The surface that this binder covers on its target, an RNA-binding protein from an unclassified Burkholderia, is made up of strands of a sheet, one side of a helix and several loops, including the C-terminal tail. The binder is a helical miniprotein of 87 residues. Every structure described here is computed, and every effect on binding is a prediction that has not been measured.

The target, possibly a single domain of the protein, has this sequence: MSDQTMPGVPGMVSIGRNTAMRLMIGNLPPDTSDEDLREFVNKYMPVEFASITHIDVEGEHPSVLLEVCGAEHVLLAEMQRRFHHLYWKGCELTAHVMLFSE

The binder starts from this sequence: SIYLFLELLKKIYEKAFKAAAKEDASKKDIRNFLKIFDYSNGTIMGLLDKYPNDKEVQEALEKLAKIFNKRFMKFIKIQARRRRRAQ

Here is the predicted structure of the unmutated complex.
């Protein structure tokens, strides 16, 4: 087996590994539901979420930690680029990839 | 040097995590940790792109990211517990 990925796509660099990568979206509207979030994200990029973890801080706009099914570094980086500083429901969002989660 | 910078970043991150993980952590402590996590994640990604052929730097960044992510996942568990107790 000479492939460098599972199942071995040639030329893949180490930062493009498909392992436990997550995206954090912050500064969401206070009443954001999982359904709202799925609809919003899928408008720009059709994906399925393996998990959605809400991070709520009293008196602050909430954040979510997203795990995307079948996600690779390239996909999550594209999601970060698309959503970071995007205005949604009057809020300017933040988005950052969480690298190297095992 | 980059390695001195990474040691400083690690110290800042660990200090912010400890403050946010305390039983009596304030709203400010938690907000500060989330900001430092966001900054740290973006910084590591940028440095990986800047030094794509430097194996030693790549390995150091990977090790640091794994430490940061382990702390962050522990923080997520703490926040879930806090939410349950507040209900």
């Amino acid at each position: 087996m000479s492939d460098q990925t599972m199942p071995g796509v040639p030329g893949m660099v180490s930062i493009g590994r498909n392992t436990a990568m997550r995206l954090m979206i912050g500064n969401l509207p206070p009443d954001t539901s999982d359904e709202d979030l799925r609809e919003f994200v899928n408008k720009y990029m059709p994906v399925e979420f393996a998990s959605i973890t809400h991070i709520d801080v009293e008196g602050e706009h909430p954040s979510v930690l997203l795990e995307v099914c079948g996600a690779e570094h390239v996909l999550l980086a594209e999601m970060q680029r698309r959503f970071h500083h995007l205005y949604w429901k009057g809020c300017e969002l933040t988005a950052h990839v969480m690298l190297f989660s095992e | 040097s980059i390695y001195l910078f990474l040691e400083l970043l690690k110290k800042i991150y660990e200090k912010a995590f400890k403050a946010a993980a305390k039983e009596d952590a304030s709203k400010k402590d938690i907000r500060n940790f989330l900001k430092i996590f966001d900054y740290s994640n973006g910084t590591i990604m940028g440095l990986l792109d800047k030094y794509p052929n430097d194996k030693e730097v790549q390995e150091a960044l990977e090790k640091l990211a794994k430490i940061f992510n382990k702390r962050f996942m522990k923080f997520i568990k703490i926040q879930a517990r806090r939410r349950r107790r507040a209900q």

Each trial makes one or more substitutions in the template, meaning the best design so far, and is judged against it. The first template is the starting design, for which the model finds no reliable position on the target.

Trial 1 makes the substitution I30M in helix 2, and predicted affinity is much higher. The binder now settles into a defined pose, yet its M30 makes no lasting contact with the target, so the contacts do not explain the gain. Methionine is unbranched and more flexible than isoleucine, and it may act indirectly, through the way the binder's helices fit together. I30M becomes part of the template.

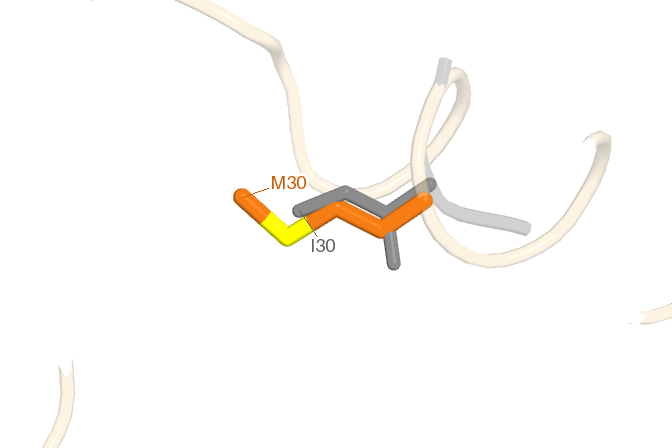
I30M, with the old binder laid onto the new pose and no target residue near enough to draw; in the close-ups the old side chain is gray, the new one orange and target residues blue. In every panel, a dashed line is a polar contact in that particular model; the text goes by what most predictions agree on, which may be fewer bonds.

Trial 2 combines F72V/R84H, both in helix 3, and gives lower predicted affinity. In the template, the binder's F72 lies against the target's strand residues M24, H96 and M98, while its R84 forms a salt bridge with the target's D56. The short valine only grazes M24 and M98, and the histidine holds no steady contact. The pose shifts, and the binder's N41 no longer packs against the target's L99. Either the lost nonpolar surface or the lost charge pair could account for the decline, and the pair is dropped.

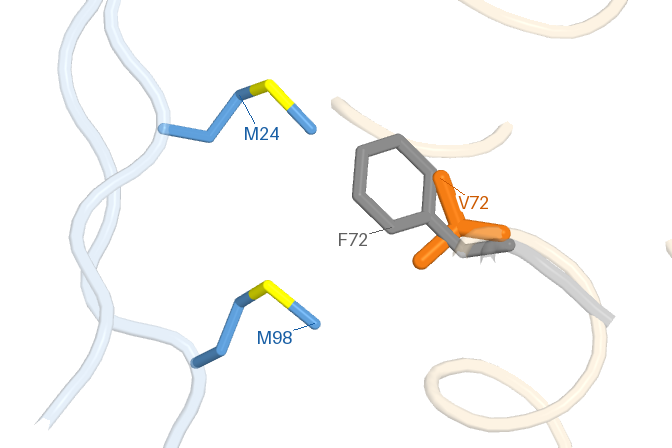
F72V beside target residues M24 and M98, with the old binder laid onto the new pose.

In trial 3, N41I in helix 2 lowers predicted affinity. The binder's asparagine both packs against the target's L99 and hydrogen-bonds to the backbone of its V97. Isoleucine keeps the packing but has no polar group for the bond. The pose moves, and the binder's L48, E62 and A65 all come away from the target's F100. A plausible reading is that the backbone bond helps hold this template in register, so N41 stays.

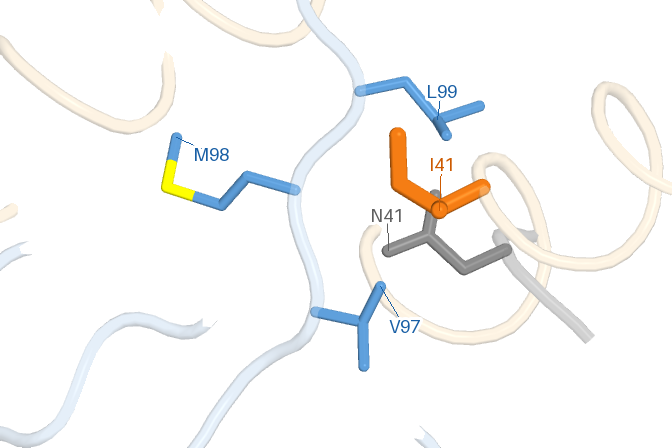
N41I with target residues V97, M98 and L99.

Trial 4 tests F72M alone, and predicted affinity falls. The methionine still meets the target's H96 and M98 but no longer packs against its M24. Although similarly nonpolar, a narrow, flexible chain probably covers this patch less well than a broad ring. The template keeps its phenylalanine.

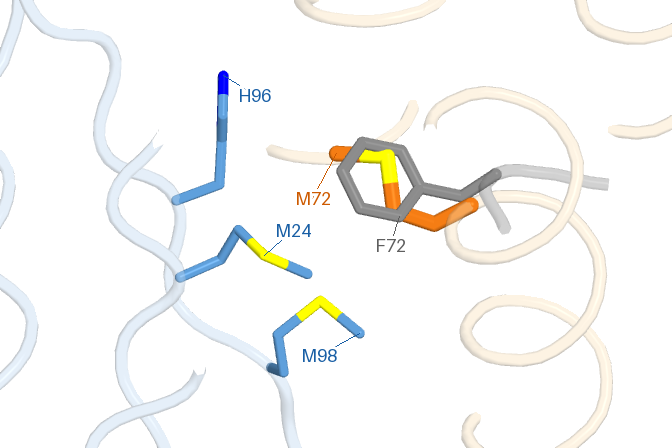
F72M with target residues M24, H96 and M98.

With N69S in helix 3, trial 5 leaves predicted affinity about the same. The binder's N69 packs against the target's M98 and hydrogen-bonds to the backbone of its L99. Serine preserves the bond and trades the M98 contact for one with the target's S101. This suggests that either small polar side chain can serve, provided it reaches the backbone. Having no clear advantage, the substitution is not adopted.

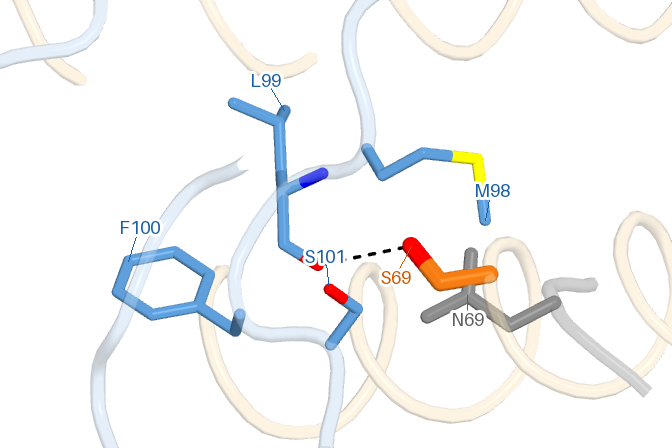
N69S with target residues M98, L99, F100 and S101.

Trial 6 introduces F72L, and the result is lower predicted affinity. Leucine retains the contact with the target's M98 but gives up H96 and M24, and the binder's neighbouring M73 also loses its hold on M24. Together with the methionine variant, this implies that hydrophobic character is not enough at position 72, where the size and flat shape of the ring seem to matter. F72 remains.

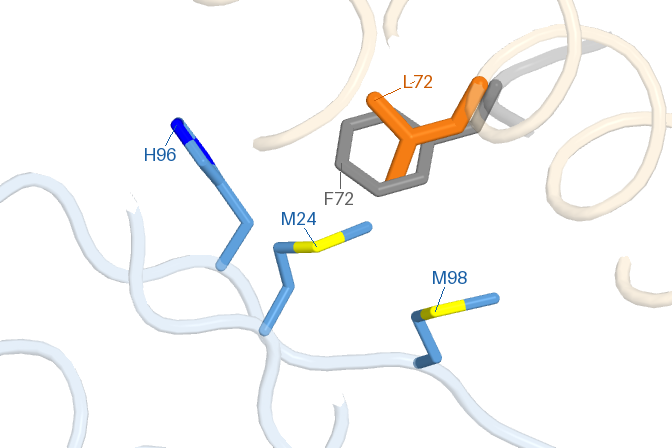
F72L with target residues M24, H96 and M98.

For F72H/R83V in trial 7, predicted affinity is much lower. The model can no longer place the binder with confidence, so there are no new contacts to examine. Histidine offers a smaller, more polar ring to the target's methionines, and valine cannot make the salt bridge that the binder's R83, in helix 3, forms with the target's D56. The trial cannot separate these effects, and neither substitution is kept.

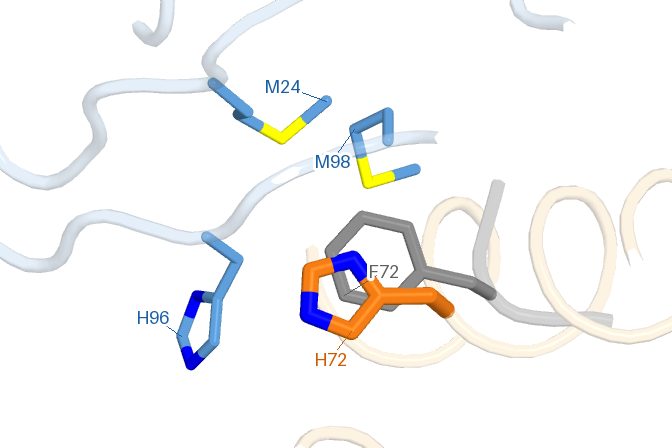
F72H with target residues M24, H96 and M98.

Trial 8 pairs E62Q/F72H and has much lower predicted affinity. Again no dependable pose emerges. In the template, the binder's E62 in helix 3 rests against the target's F100, and glutamine removes its charge with little change in shape. F72H is common to this trial and the previous one, which makes it the natural suspect, although it has not been tested alone. The template is unchanged.

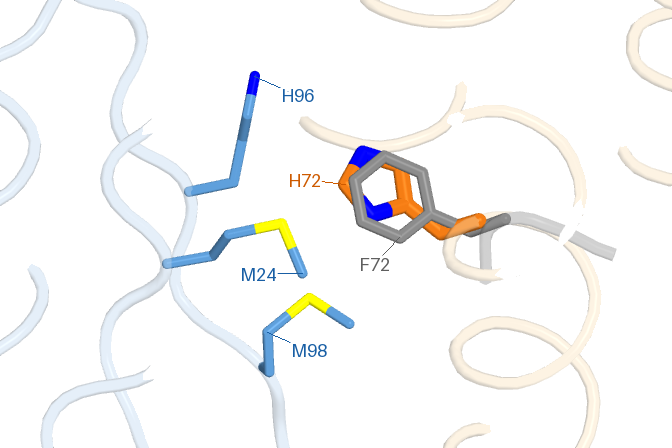
F72H, here made together with E62Q, beside target residues M24, H96 and M98.

Trial 9 makes N41L/R83F, and predicted affinity drops sharply. The binder is left without a defined position. Both substitutions replace a polar partner of the target with a nonpolar group: leucine cannot hydrogen-bond to the backbone of the target's V97, and phenylalanine cannot pair with its D56. Losing both anchors may be more than this interface can tolerate, and the variant is set aside.

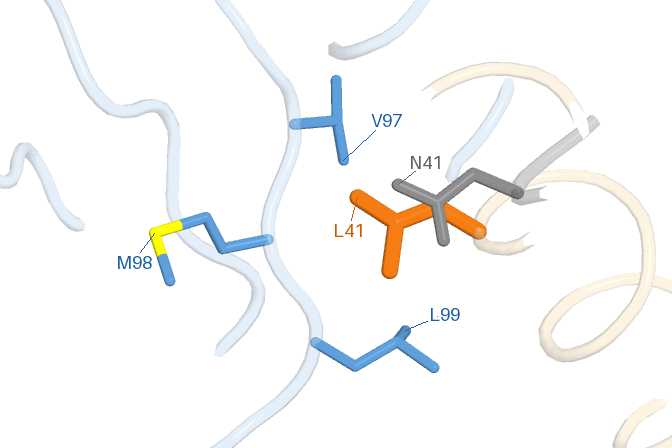
N41L with target residues V97, M98 and L99.

In trial 10, F37R/M73I raises predicted affinity. The binder's F37, in helix 2, packs against the target's H96, whereas the arginine that replaces it hydrogen-bonds to the backbone of V97. In helix 3, the binder's new I73 keeps the methionine's contact with the target's M98 but not with M24. The pose shifts, bringing the binder's R81 against the target's E58 and breaking hydrogen bonds from binder D38 to target H96 and from binder D49 to target H73. The new backbone bond is an attractive explanation, but the gain belongs to the pair, and both substitutions enter the template.

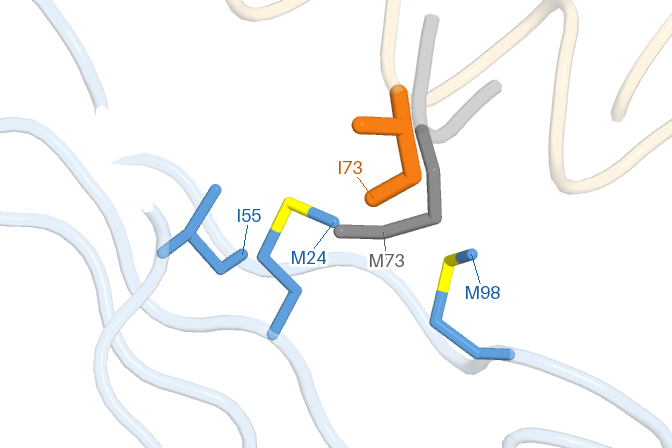
M73I with target residues M24, I55 and M98.

Trial 11 makes N41I on this new template, and predicted affinity is higher. As before, the binder's position 41 gives up its hydrogen bond to the target's V97. This time the isoleucine packs against both V97 and L99, and a shift in pose restores the bond between the binder's D49 and the target's H73. The likely difference from trial 3 is that the binder's R37 now also bonds to the V97 backbone, leaving position 41 free to be nonpolar. The same substitution can thus have opposite effects in different surroundings. N41I is carried forward.

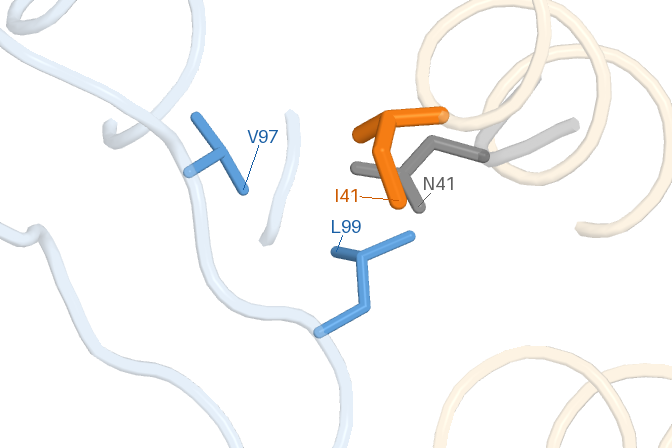
N41I with target residues V97 and L99.

Trial 12 changes helix 2 with I44V/L48R, which lowers predicted affinity. The binder's V44 still packs against the target's L99 and adds F100, and its R48 touches F100 as the leucine did. The bond from binder D49 to target H73 is lost, however. That loss, or the cost of setting a charged group beside a nonpolar ring, may outweigh the added packing. The template retains I44 and L48.

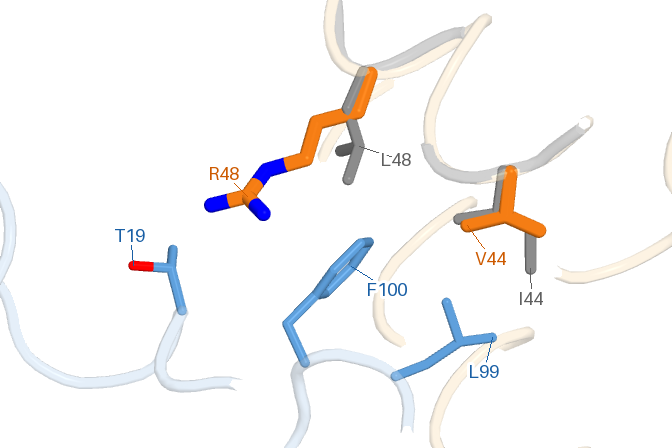
I44V/L48R with target residues T19, L99 and F100, the old binder laid onto the new pose.

Predicted affinity is lower for R37Y in trial 13. Tyrosine keeps the hydrogen bond to the backbone of the target's V97 and adds packing against H96 and V97, so the local contacts do not account for the result. The pose does shift, and the binder's R84 switches its salt bridge from the target's E58 to D56. Perhaps the flexible, charged arginine makes the backbone bond in a pose that better suits the rest of the interface. R37 is retained.

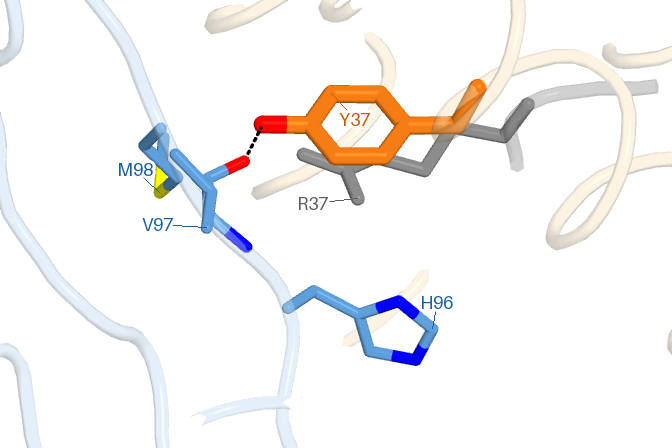
R37Y with target residues H96, V97 and M98.

Trial 14 combines R37E/A65V, and predicted affinity is much lower. No reliable pose remains. Glutamate reverses the charge at position 37 and cannot donate a hydrogen bond to the target's V97 backbone as arginine can. In helix 3, the binder's A65 sits against the target's L99 and F100, where a branched valine may be too bulky. Either could disrupt the interface, and both are discarded.

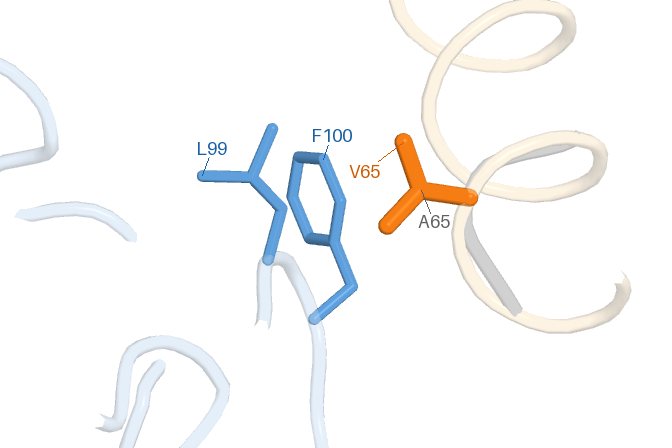
A65V with target residues L99 and F100, the variant laid onto the template's pose.

In trial 15, E62A/F72M brings a large fall in predicted affinity. The binder's A62 still touches the target's F100, but its M72 again misses M24. The pose shifts, and the binder's R37 leaves the target's V97 backbone for H96 and the backbone of A95. The bond from binder D49 to target H73 also breaks. F72M alone was unfavorable on an earlier template and probably contributes here, while the share due to E62A is unknown. Neither is adopted.

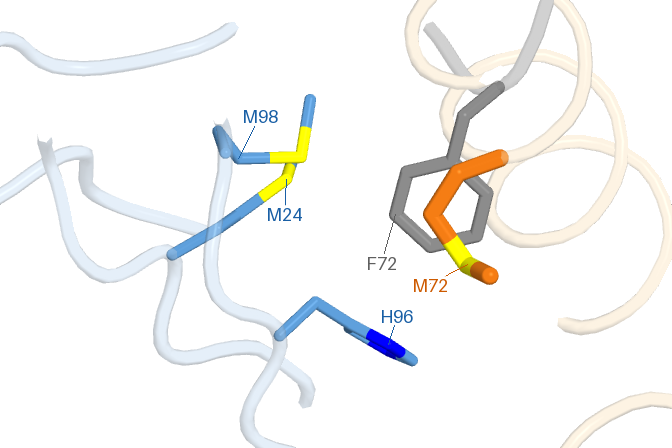
F72M, here made together with E62A, beside target residues M24, H96 and M98.

Trial 16 makes I2L/L34M, and predicted affinity rises. The binder's position 2, in helix 1, has no steady contact with the target before or after, and its position 34, in helix 2, only brushes the target's H96 with either side chain. The contacts therefore offer no explanation. Leucine favors a helix more than isoleucine does, so an effect on the binder's own fold is possible. Both substitutions join the template.

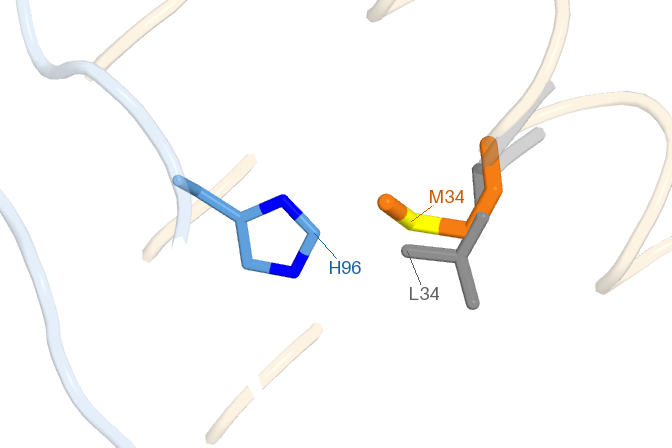
L34M with target residue H96.

With E62R, trial 17 gives lower predicted affinity. Arginine lies against the target's F100 just as glutamate does, and the binder's M45 even gains a contact with the target's A77. Packing does not explain the decline. The reversed charge may be responsible, since the binder's helix 3 is already rich in lysine and arginine. E62 stays.

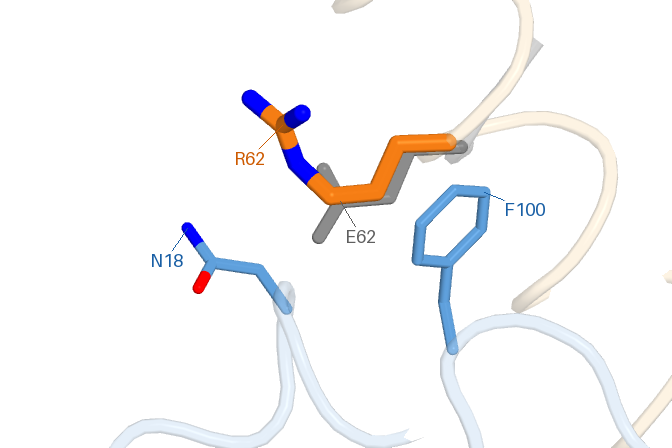
E62R with target residues N18 and F100.

The best design overall is the one from trial 16, which carries I2L/I30M/L34M/F37R/N41I/M73I. It has a confidently modelled interface and much higher predicted affinity than the starting design.

Its sequence is: SLYLFLELLKKIYEKAFKAAAKEDASKKDMRNFMKIRDYSIGTIMGLLDKYPNDKEVQEALEKLAKIFNKRFIKFIKIQARRRRRAQ

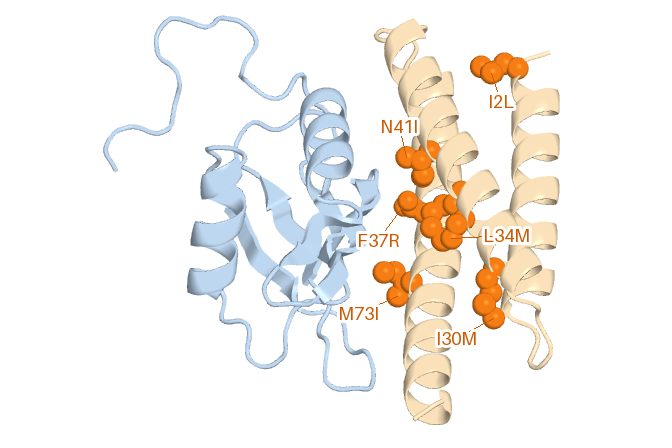
The whole final complex, with the target pale blue, the binder pale orange and the side chains that differ from the start shown as orange spheres.

For this target, the predictions favor a binder that grips the stretch from H96 to F100 with helices 2 and 3. The target's M24, H96 and M98 are best served by phenylalanine at binder position 72, with I73 and I76 packing alongside. The target's L99 and F100 lie against the binder's nonpolar I41, I44, M45, L48 and small A65, together with the side chain of E62. The exposed backbone of this stretch calls for hydrogen-bonding partners: arginine at binder position 37 for V97, and asparagine or serine at position 69 for L99. Around the edge, the binder's D49 bonds to the target's H73, and its K66 and R81 pair with the target's E102 and E58, although none of these three binder residues is tested by substitution.

The predictions argue against smaller or more polar replacements for the binder's F72, tyrosine at position 37, arginine at position 62, and a nonpolar residue at position 41 unless another side chain bonds to the target's V97. More tentatively, because each appears only in a pair, they disfavor glutamate at binder position 37, arginine at 48, valine at 65 and loss of the arginines at 83 and 84. They also favor methionine at binder position 30, and L2 with M34, so positions with little or no target contact deserve attention too.